# A nanobody against a Nitrospirota SCP2 domain

The target is an SCP2 domain-containing protein from Nitrospirota, and the sequence used may be just one domain of it. The site is a largely hydrophobic, methionine-rich surface made of two helical stretches, with a short strand and loops alongside.

Target sequence: MKPTTIGEFFQSLPASLDRDAAEDVTVVYQFDLSGTQGGQYSVQVKDGACTVQAGAHADPQVTISMAGDDCLKLLNGKLNVPASVMTGRLRVSGDMGLAMQLKSLFPTLGA

Starting nanobody: QVQLQESGGGLVQAGGSLRLSCAASGNISRIYIMGWYRQAPGKEREFVAAIARDGGTYYADSVKGRFTISRDNAKNTVYLQMNSLKPEDTAVYYCASQQKEYWGQGTQVTVSS

The two are predicted to dock like this:
Amino acid sequence: MKPTTIGEFFQSLPASLDRDAAEDVTVVYQFDLSGTQGGQYSVQVKDGACTVQAGAHADPQVTISMAGDDCLKLLNGKLNVPASVMTGRLRVSGDMGLAMQLKSLFPTLGA
Amino acid sequence: QVQLQESGGGLVQAGGSLRLSCAASGNISRIYIMGWYRQAPGKEREFVAAIARDGGTYYADSVKGRFTISRDNAKNTVYLQMNSLKPEDTAVYYCASQQKEYWGQGTQVTVSS
């Protein structure tokens, strides 16, 4: 089911974790989304599990910033991720390698 | 510090082809996406094509089917094969890394009728 709001997306995200891909991964992703579908969410992957909290995490390894409406387009397969990162429409602060790993951890993104 | 160096620009007649190269050097281990922009006189710099380390590509609509981006990871070099060139493709072509963090100096491409 494709989310229609950012809240629905983040609420459903833990269930979509690929546990094999997450096996030895410890990472905190911070999502800073702007505009109408804005909000702050932290996604922690640790010990083969995923938890999501609203708000800002104190020490994320990766911060992903974009318009919330663009994030929904990305989730619905309507944004090309490499192009968005290339142009800065999707901004990554911190470890780009861990940011690229996000698709492996959550393979339903953009499906 | 990352350095990007373009080469391969020049003058070509409409319908012709050119191949641009962009060699990356320095601390490139964190560069996952590279690509090309172009800027015609009096216009804003516009996106042309991008390629990710894993080979995923994306093209602006104006160049789809005529331009092909590729990379040689062993040489840390990205290529732009430009076929069926039109006068509208005349511009300075710039190599760039993800998020426009690093830029090359630019190489002129001029397509004459």

All structures and binding effects described here were inferred by computation, not observed in experiments. Numbering is sequential along each chain and follows no antibody scheme. Each mutant was made from, and compared with, the parent sequence, meaning the best design up to that point.

## The loops around target Pro82 and Met86

The paired CDR2 changes G56E and T57S gave a mutant superior by the score, and both were carried forward. Gly56 had made no steady contact, whereas Glu56 rested against target Pro82. Ser57 only grazed target Asn80, as Thr57 had. The added surface may have helped, but neither change was tested alone.

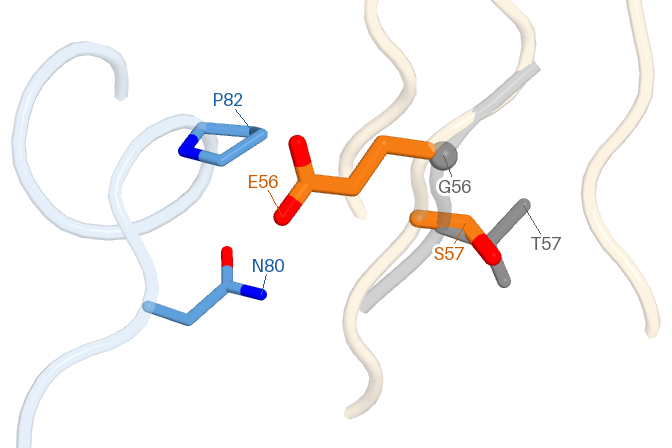
G56E and T57S beside target Asn80 and Pro82, with old side chains gray, new ones orange and target residues blue. These views use one predicted model apiece and draw its polar contacts as dashes; only those that persist from model to model count as bonds in the text.

I33V, in CDR1, was inferior by the score. Valine met the same target residues as isoleucine, Pro82, Val85 and Met86, but with one carbon fewer it probably filled this hydrophobic patch less well. Several neighboring contacts also shifted.

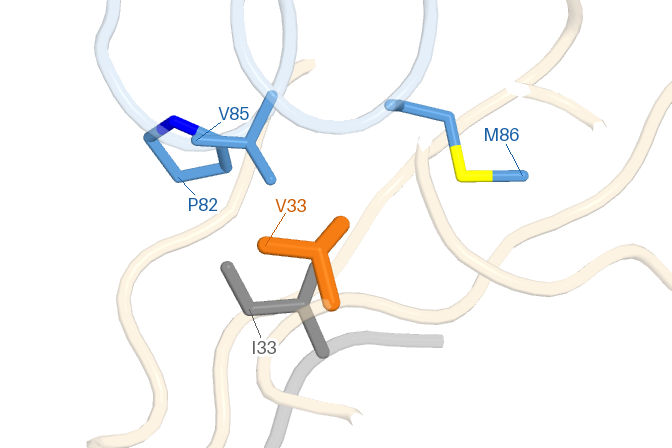
I33V with target Pro82, Val85 and Met86.

E56F came out far inferior by the score. Phenylalanine lay against target Pro82 just as glutamate had, so the contacts did not explain the drop.

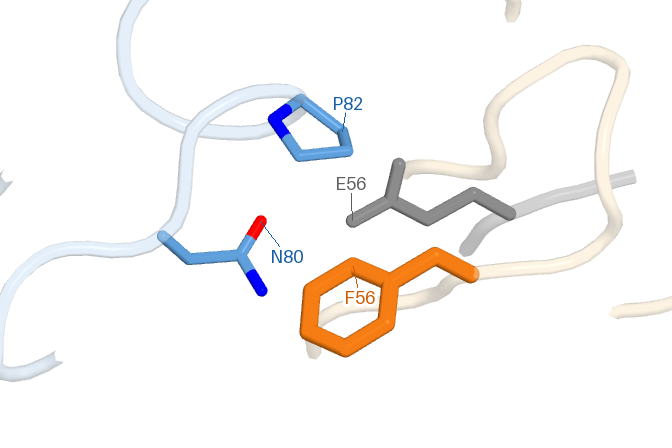
E56F with target Asn80 and Pro82.

S97A, in CDR3, was also far inferior. Ser97 had only brushed target Met86, yet the mutant could not be placed reliably on the target. The serine hydroxyl may support the loop's shape.

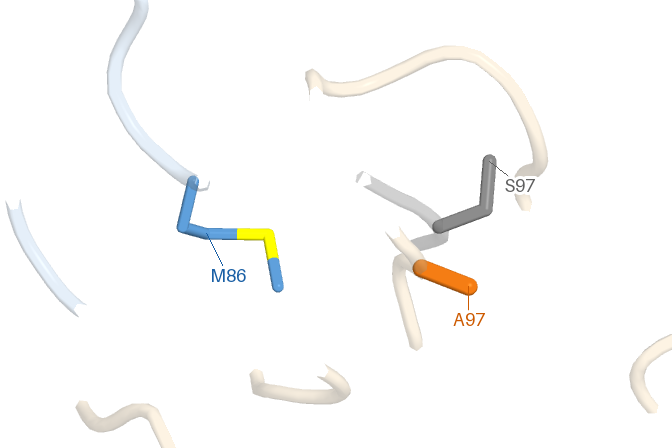
S97A with target Met86.

Y58F was about level with the parent sequence and was not kept. Both rings lay against target Asn80 and Ala83, suggesting that this CDR2 tyrosine's hydroxyl added little.

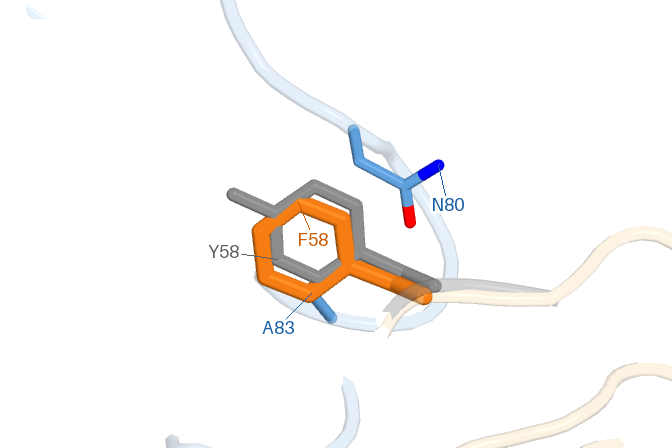
Y58F with target Asn80 and Ala83.

By the score, I33F was inferior. The ring retained isoleucine's partners and also reached target Met96 and Met100, while binder Phe47 lost touch with target Thr87. The extra bulk may have altered how the nanobody sat.

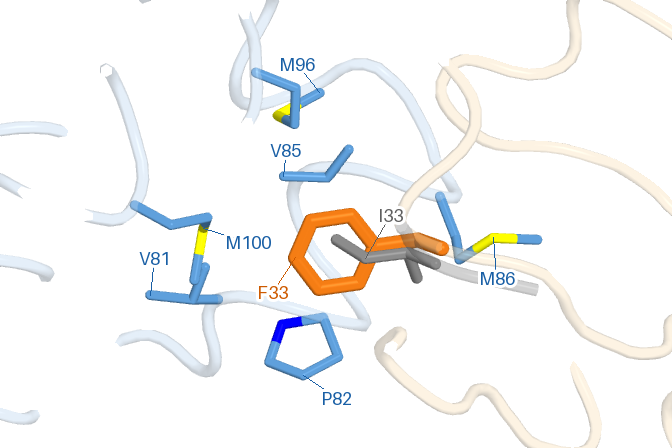
I33F among target Pro82, Val85, Met86, Met96 and Met100.

I33Y proved far inferior, and no trustworthy binding position emerged. Tyrosine would bring both bulk and a polar hydroxyl to the hydrophobic patch, a plausible reason that it fared worse than phenylalanine.

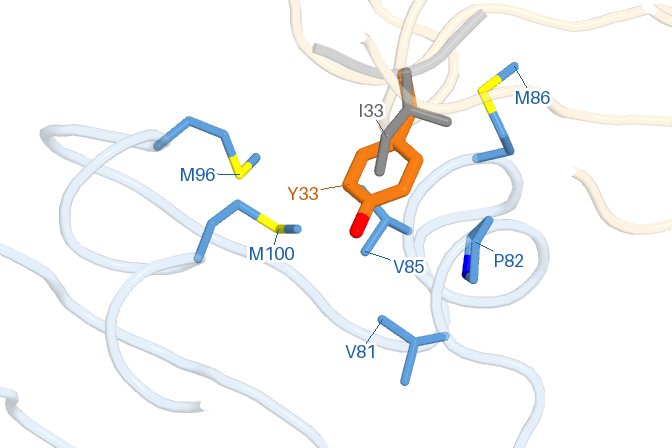
I33Y among target Pro82, Val85, Met86, Met96 and Met100.

## The Met96 side and the target strand

R30N, in CDR1, was superior by the score and entered the parent sequence. Arg30 had only skimmed target Met96. Asn30 lay against it and hydrogen-bonded to the backbone of target Gly94 and Met96. A short amide seemed to suit this exposed backbone better than a long, flexible cation, although binder Gln99 lost a backbone hydrogen bond to target Val85.

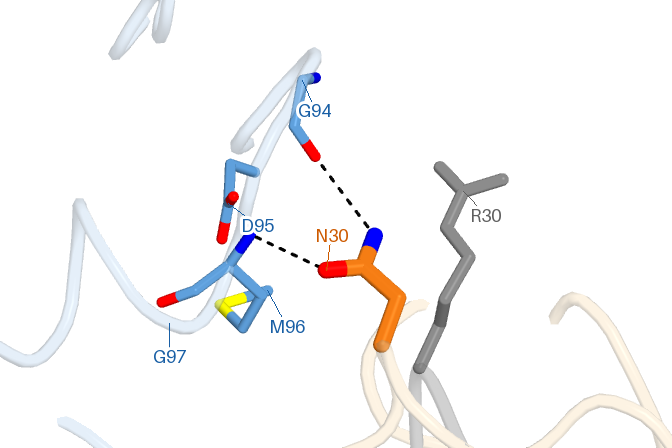
R30N with target Gly94, Asp95, Met96 and Gly97.

Together, E56S and Q99N were inferior. In the parent sequence, Glu56 now formed a salt bridge with target Lys103, which serine lost along with most of the Pro82 contact. In CDR3, Asn99 kept glutamine's hydrogen bond to the target Val92 backbone and added a backbone bond to Val85, but no longer packed closely with either valine. Either change could have been responsible.

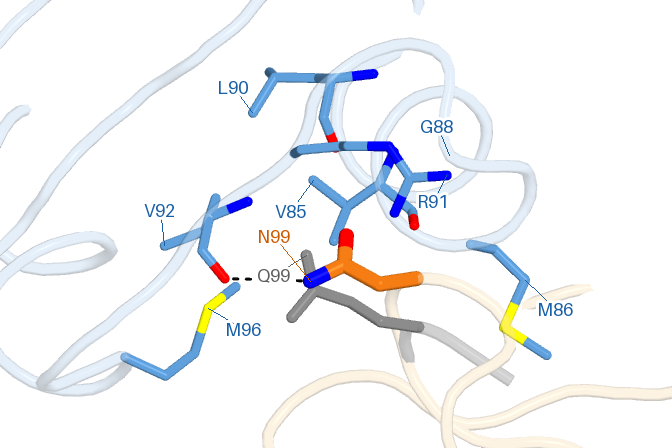
Q99N with target Val85, Leu90, Arg91, Val92 and Met96.

Q99D alone was inferior by the score. Aspartate made only glancing contact with target Val85, Leu90, Arg91 and Val92, and the hydrogen bond to Val92 disappeared. A short carboxylate offers less nonpolar surface than glutamine and cannot donate to a backbone carbonyl, which probably contributed.

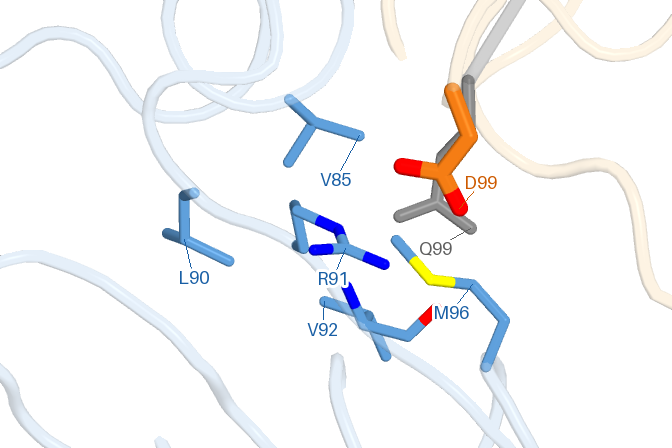
Q99D with target Val85, Leu90, Arg91 and Val92.

Y32P, in CDR1, was far inferior and left the binding position uncertain. Tyr32 had covered target Met96, Gly97 and Met100. Proline removed that broad ring and may also have distorted the loop.

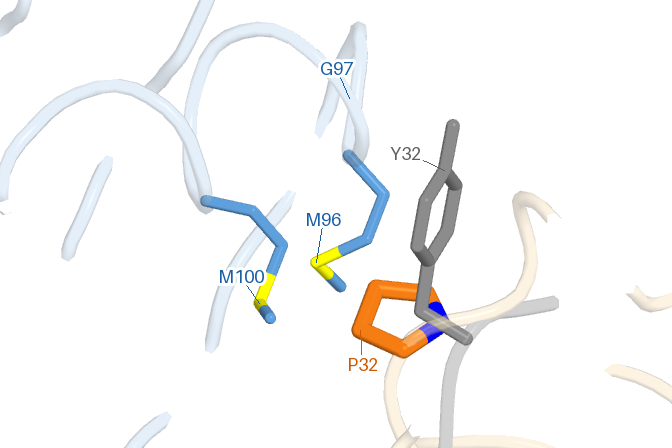
Y32P with target Met96, Gly97 and Met100.

## The Pro82 helix and its neighbors

A52V, in CDR2, gave a mutant inferior by the score. Ala52 had lightly touched target Pro82 and Met100, and valine pressed more fully against Pro82. Binder Tyr58 also reached that proline, but binder Ala50 and Glu56 lost it, and Ala50 lost target Met86 too. The branched side chain apparently displaced its neighbors.

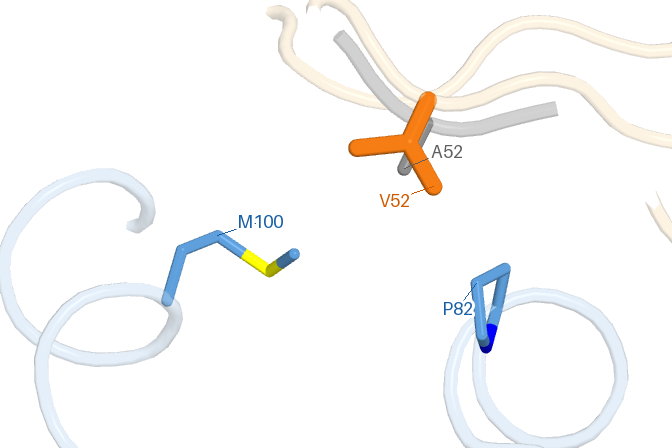
A52V with target Pro82 and Met100.

Y58F, retried with Asn30 present, was again about even with the parent sequence and was set aside. The ring kept its contacts with target Asn80 and Ala83, and a new contact between binder Gln99 and target Met96 brought no evident benefit.

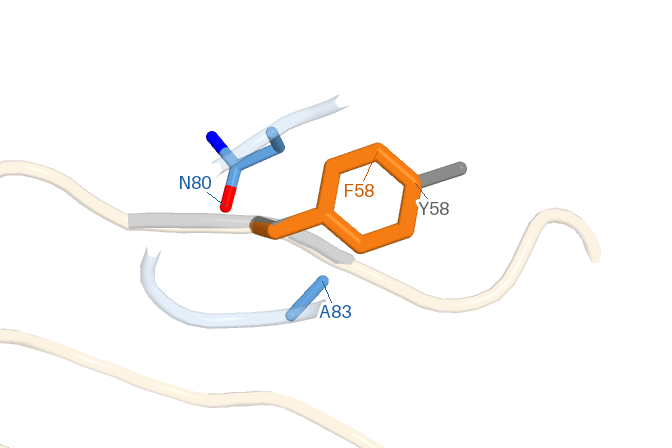
Y58F with target Asn80 and Ala83.

I33T was far inferior by the score, with no dependable placement on the target. Threonine is close to valine in shape but polar, so its larger penalty suggested that target Pro82, Val85 and Met86 call for a hydrophobic partner.

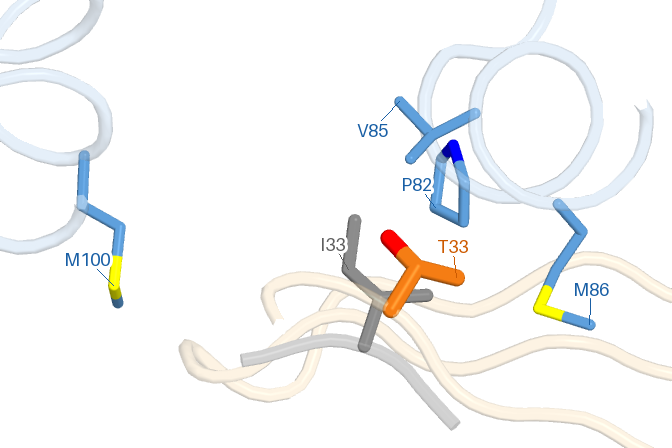
I33T with target Pro82, Val85, Met86 and Met100.

S97P was likewise far inferior, and the complex could not be modelled with confidence. Like alanine, proline lacks the hydroxyl, and it also restricts the backbone. Since Ser97 had so little contact with the target, both results pointed to a structural role in CDR3.

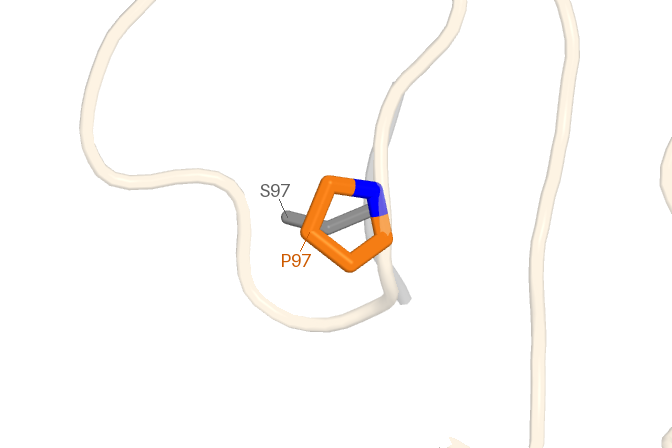
S97P, with no target residue near enough to be drawn.

E56W roughly tied with the parent sequence and was not adopted. Tryptophan gave up the salt bridge but spread across target Val81, Pro82 and Lys103, perhaps replacing charge attraction with packing. Position 56 could therefore accept an aromatic ring, and phenylalanine's poor result remained unexplained.

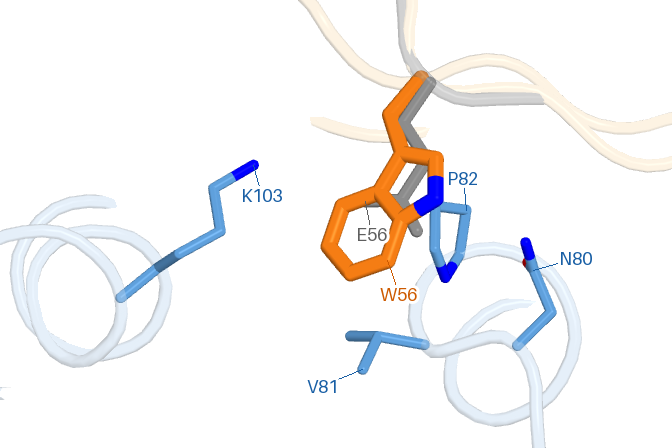
E56W with target Asn80, Val81, Pro82 and Lys103.

## The Asn80 edge and CDR3

The combination of S57A and Q99N was inferior by the score. The backbone of Ser57 had by now formed a hydrogen bond to target Asn80, which Ala57 merely grazed. Asn99 again bonded to the backbone of target Val85 and Val92 without glutamine's close packing. Every mutant with a shorter side chain at 99 had been inferior, hinting that length mattered, though asparagine was never tested alone.

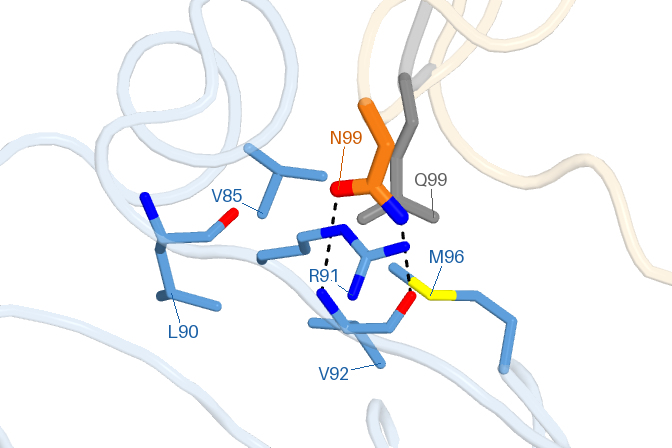
Q99N with target Val85, Leu90, Arg91 and Val92.

Y58H with K100I was inferior as well. Histidine kept tyrosine's contacts with target Asn80 and Ala83, using a smaller, more polar ring. In CDR3, Ile100 sat against target Thr87, which Lys100 had only brushed. Elsewhere, hydrogen bonds were lost from binder Tyr37 and Ser57 and gained at Gln99. The effects of the two changes could not be separated.

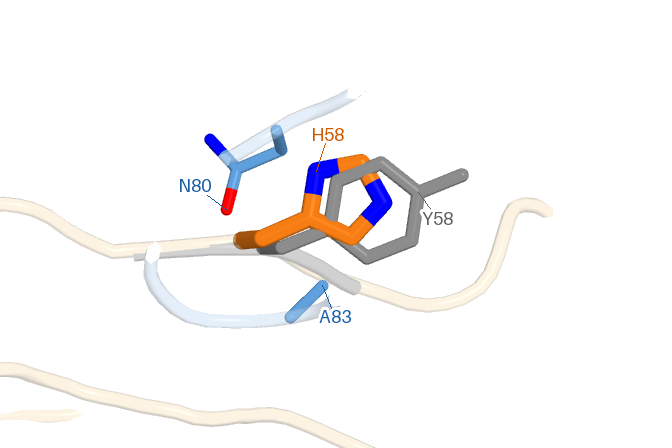
Y58H with target Asn80 and Ala83.

Y58W was superior by the score and was kept. Tryptophan met the same target Asn80 and Ala83 as tyrosine, and its larger ring may have covered them more fully. Binder Gln99 regained its backbone bond to target Val85 and Lys100 settled against target Thr87, while Tyr37 lost its packing with target Met86.

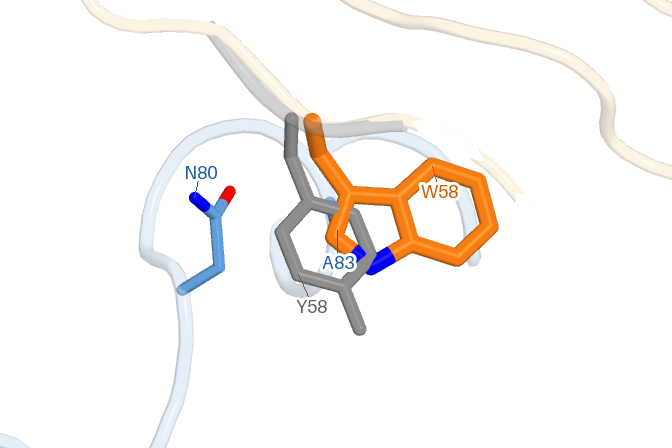
Y58W with target Asn80 and Ala83.

## The assembled interface

The best design overall carried R30N, G56E, T57S and Y58W. It was far superior to the starting nanobody by the score, and its interface was predicted with confidence.

Final nanobody: QVQLQESGGGLVQAGGSLRLSCAASGNISNIYIMGWYRQAPGKEREFVAAIARDGESWYADSVKGRFTISRDNAKNTVYLQMNSLKPEDTAVYYCASQQKEYWGQGTQVTVSS

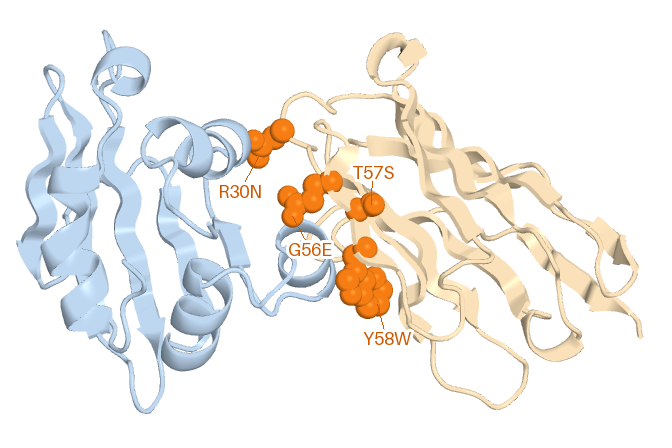
The final complex, with the target pale blue, the binder pale orange and side chains that differ from the start as orange spheres.

## What this target wants from a binder

At the center, the predictions favored a medium-sized hydrophobic side chain against target Pro82, Val85 and Met86. Binder Ile33 outdid smaller, aromatic and polar replacements, with Phe47 and Ala50 covering the same helix. On the Met96 side, they favored the Tyr32 ring and a short amide at 30 that could bond to the target backbone. In CDR3, Gln99 had the reach to pack against target Val85 while bonding to the Val92 backbone.

In CDR2, the predictions favored a large aromatic at 58 over target Asn80 and Ala83, with tryptophan the best tried. Ser57 bonded to Asn80 through its backbone. Asp54 and Glu56 formed modelled salt bridges with target Lys103, although Asp54 was never varied and tryptophan did about as well at 56.

The predictions argued against replacing Ser97 with alanine or proline, and against proline at 32, valine at 52, phenylalanine at 56 and shorter side chains at 99. Added contacts did not by themselves predict tighter binding, as Phe33 and Val52 showed.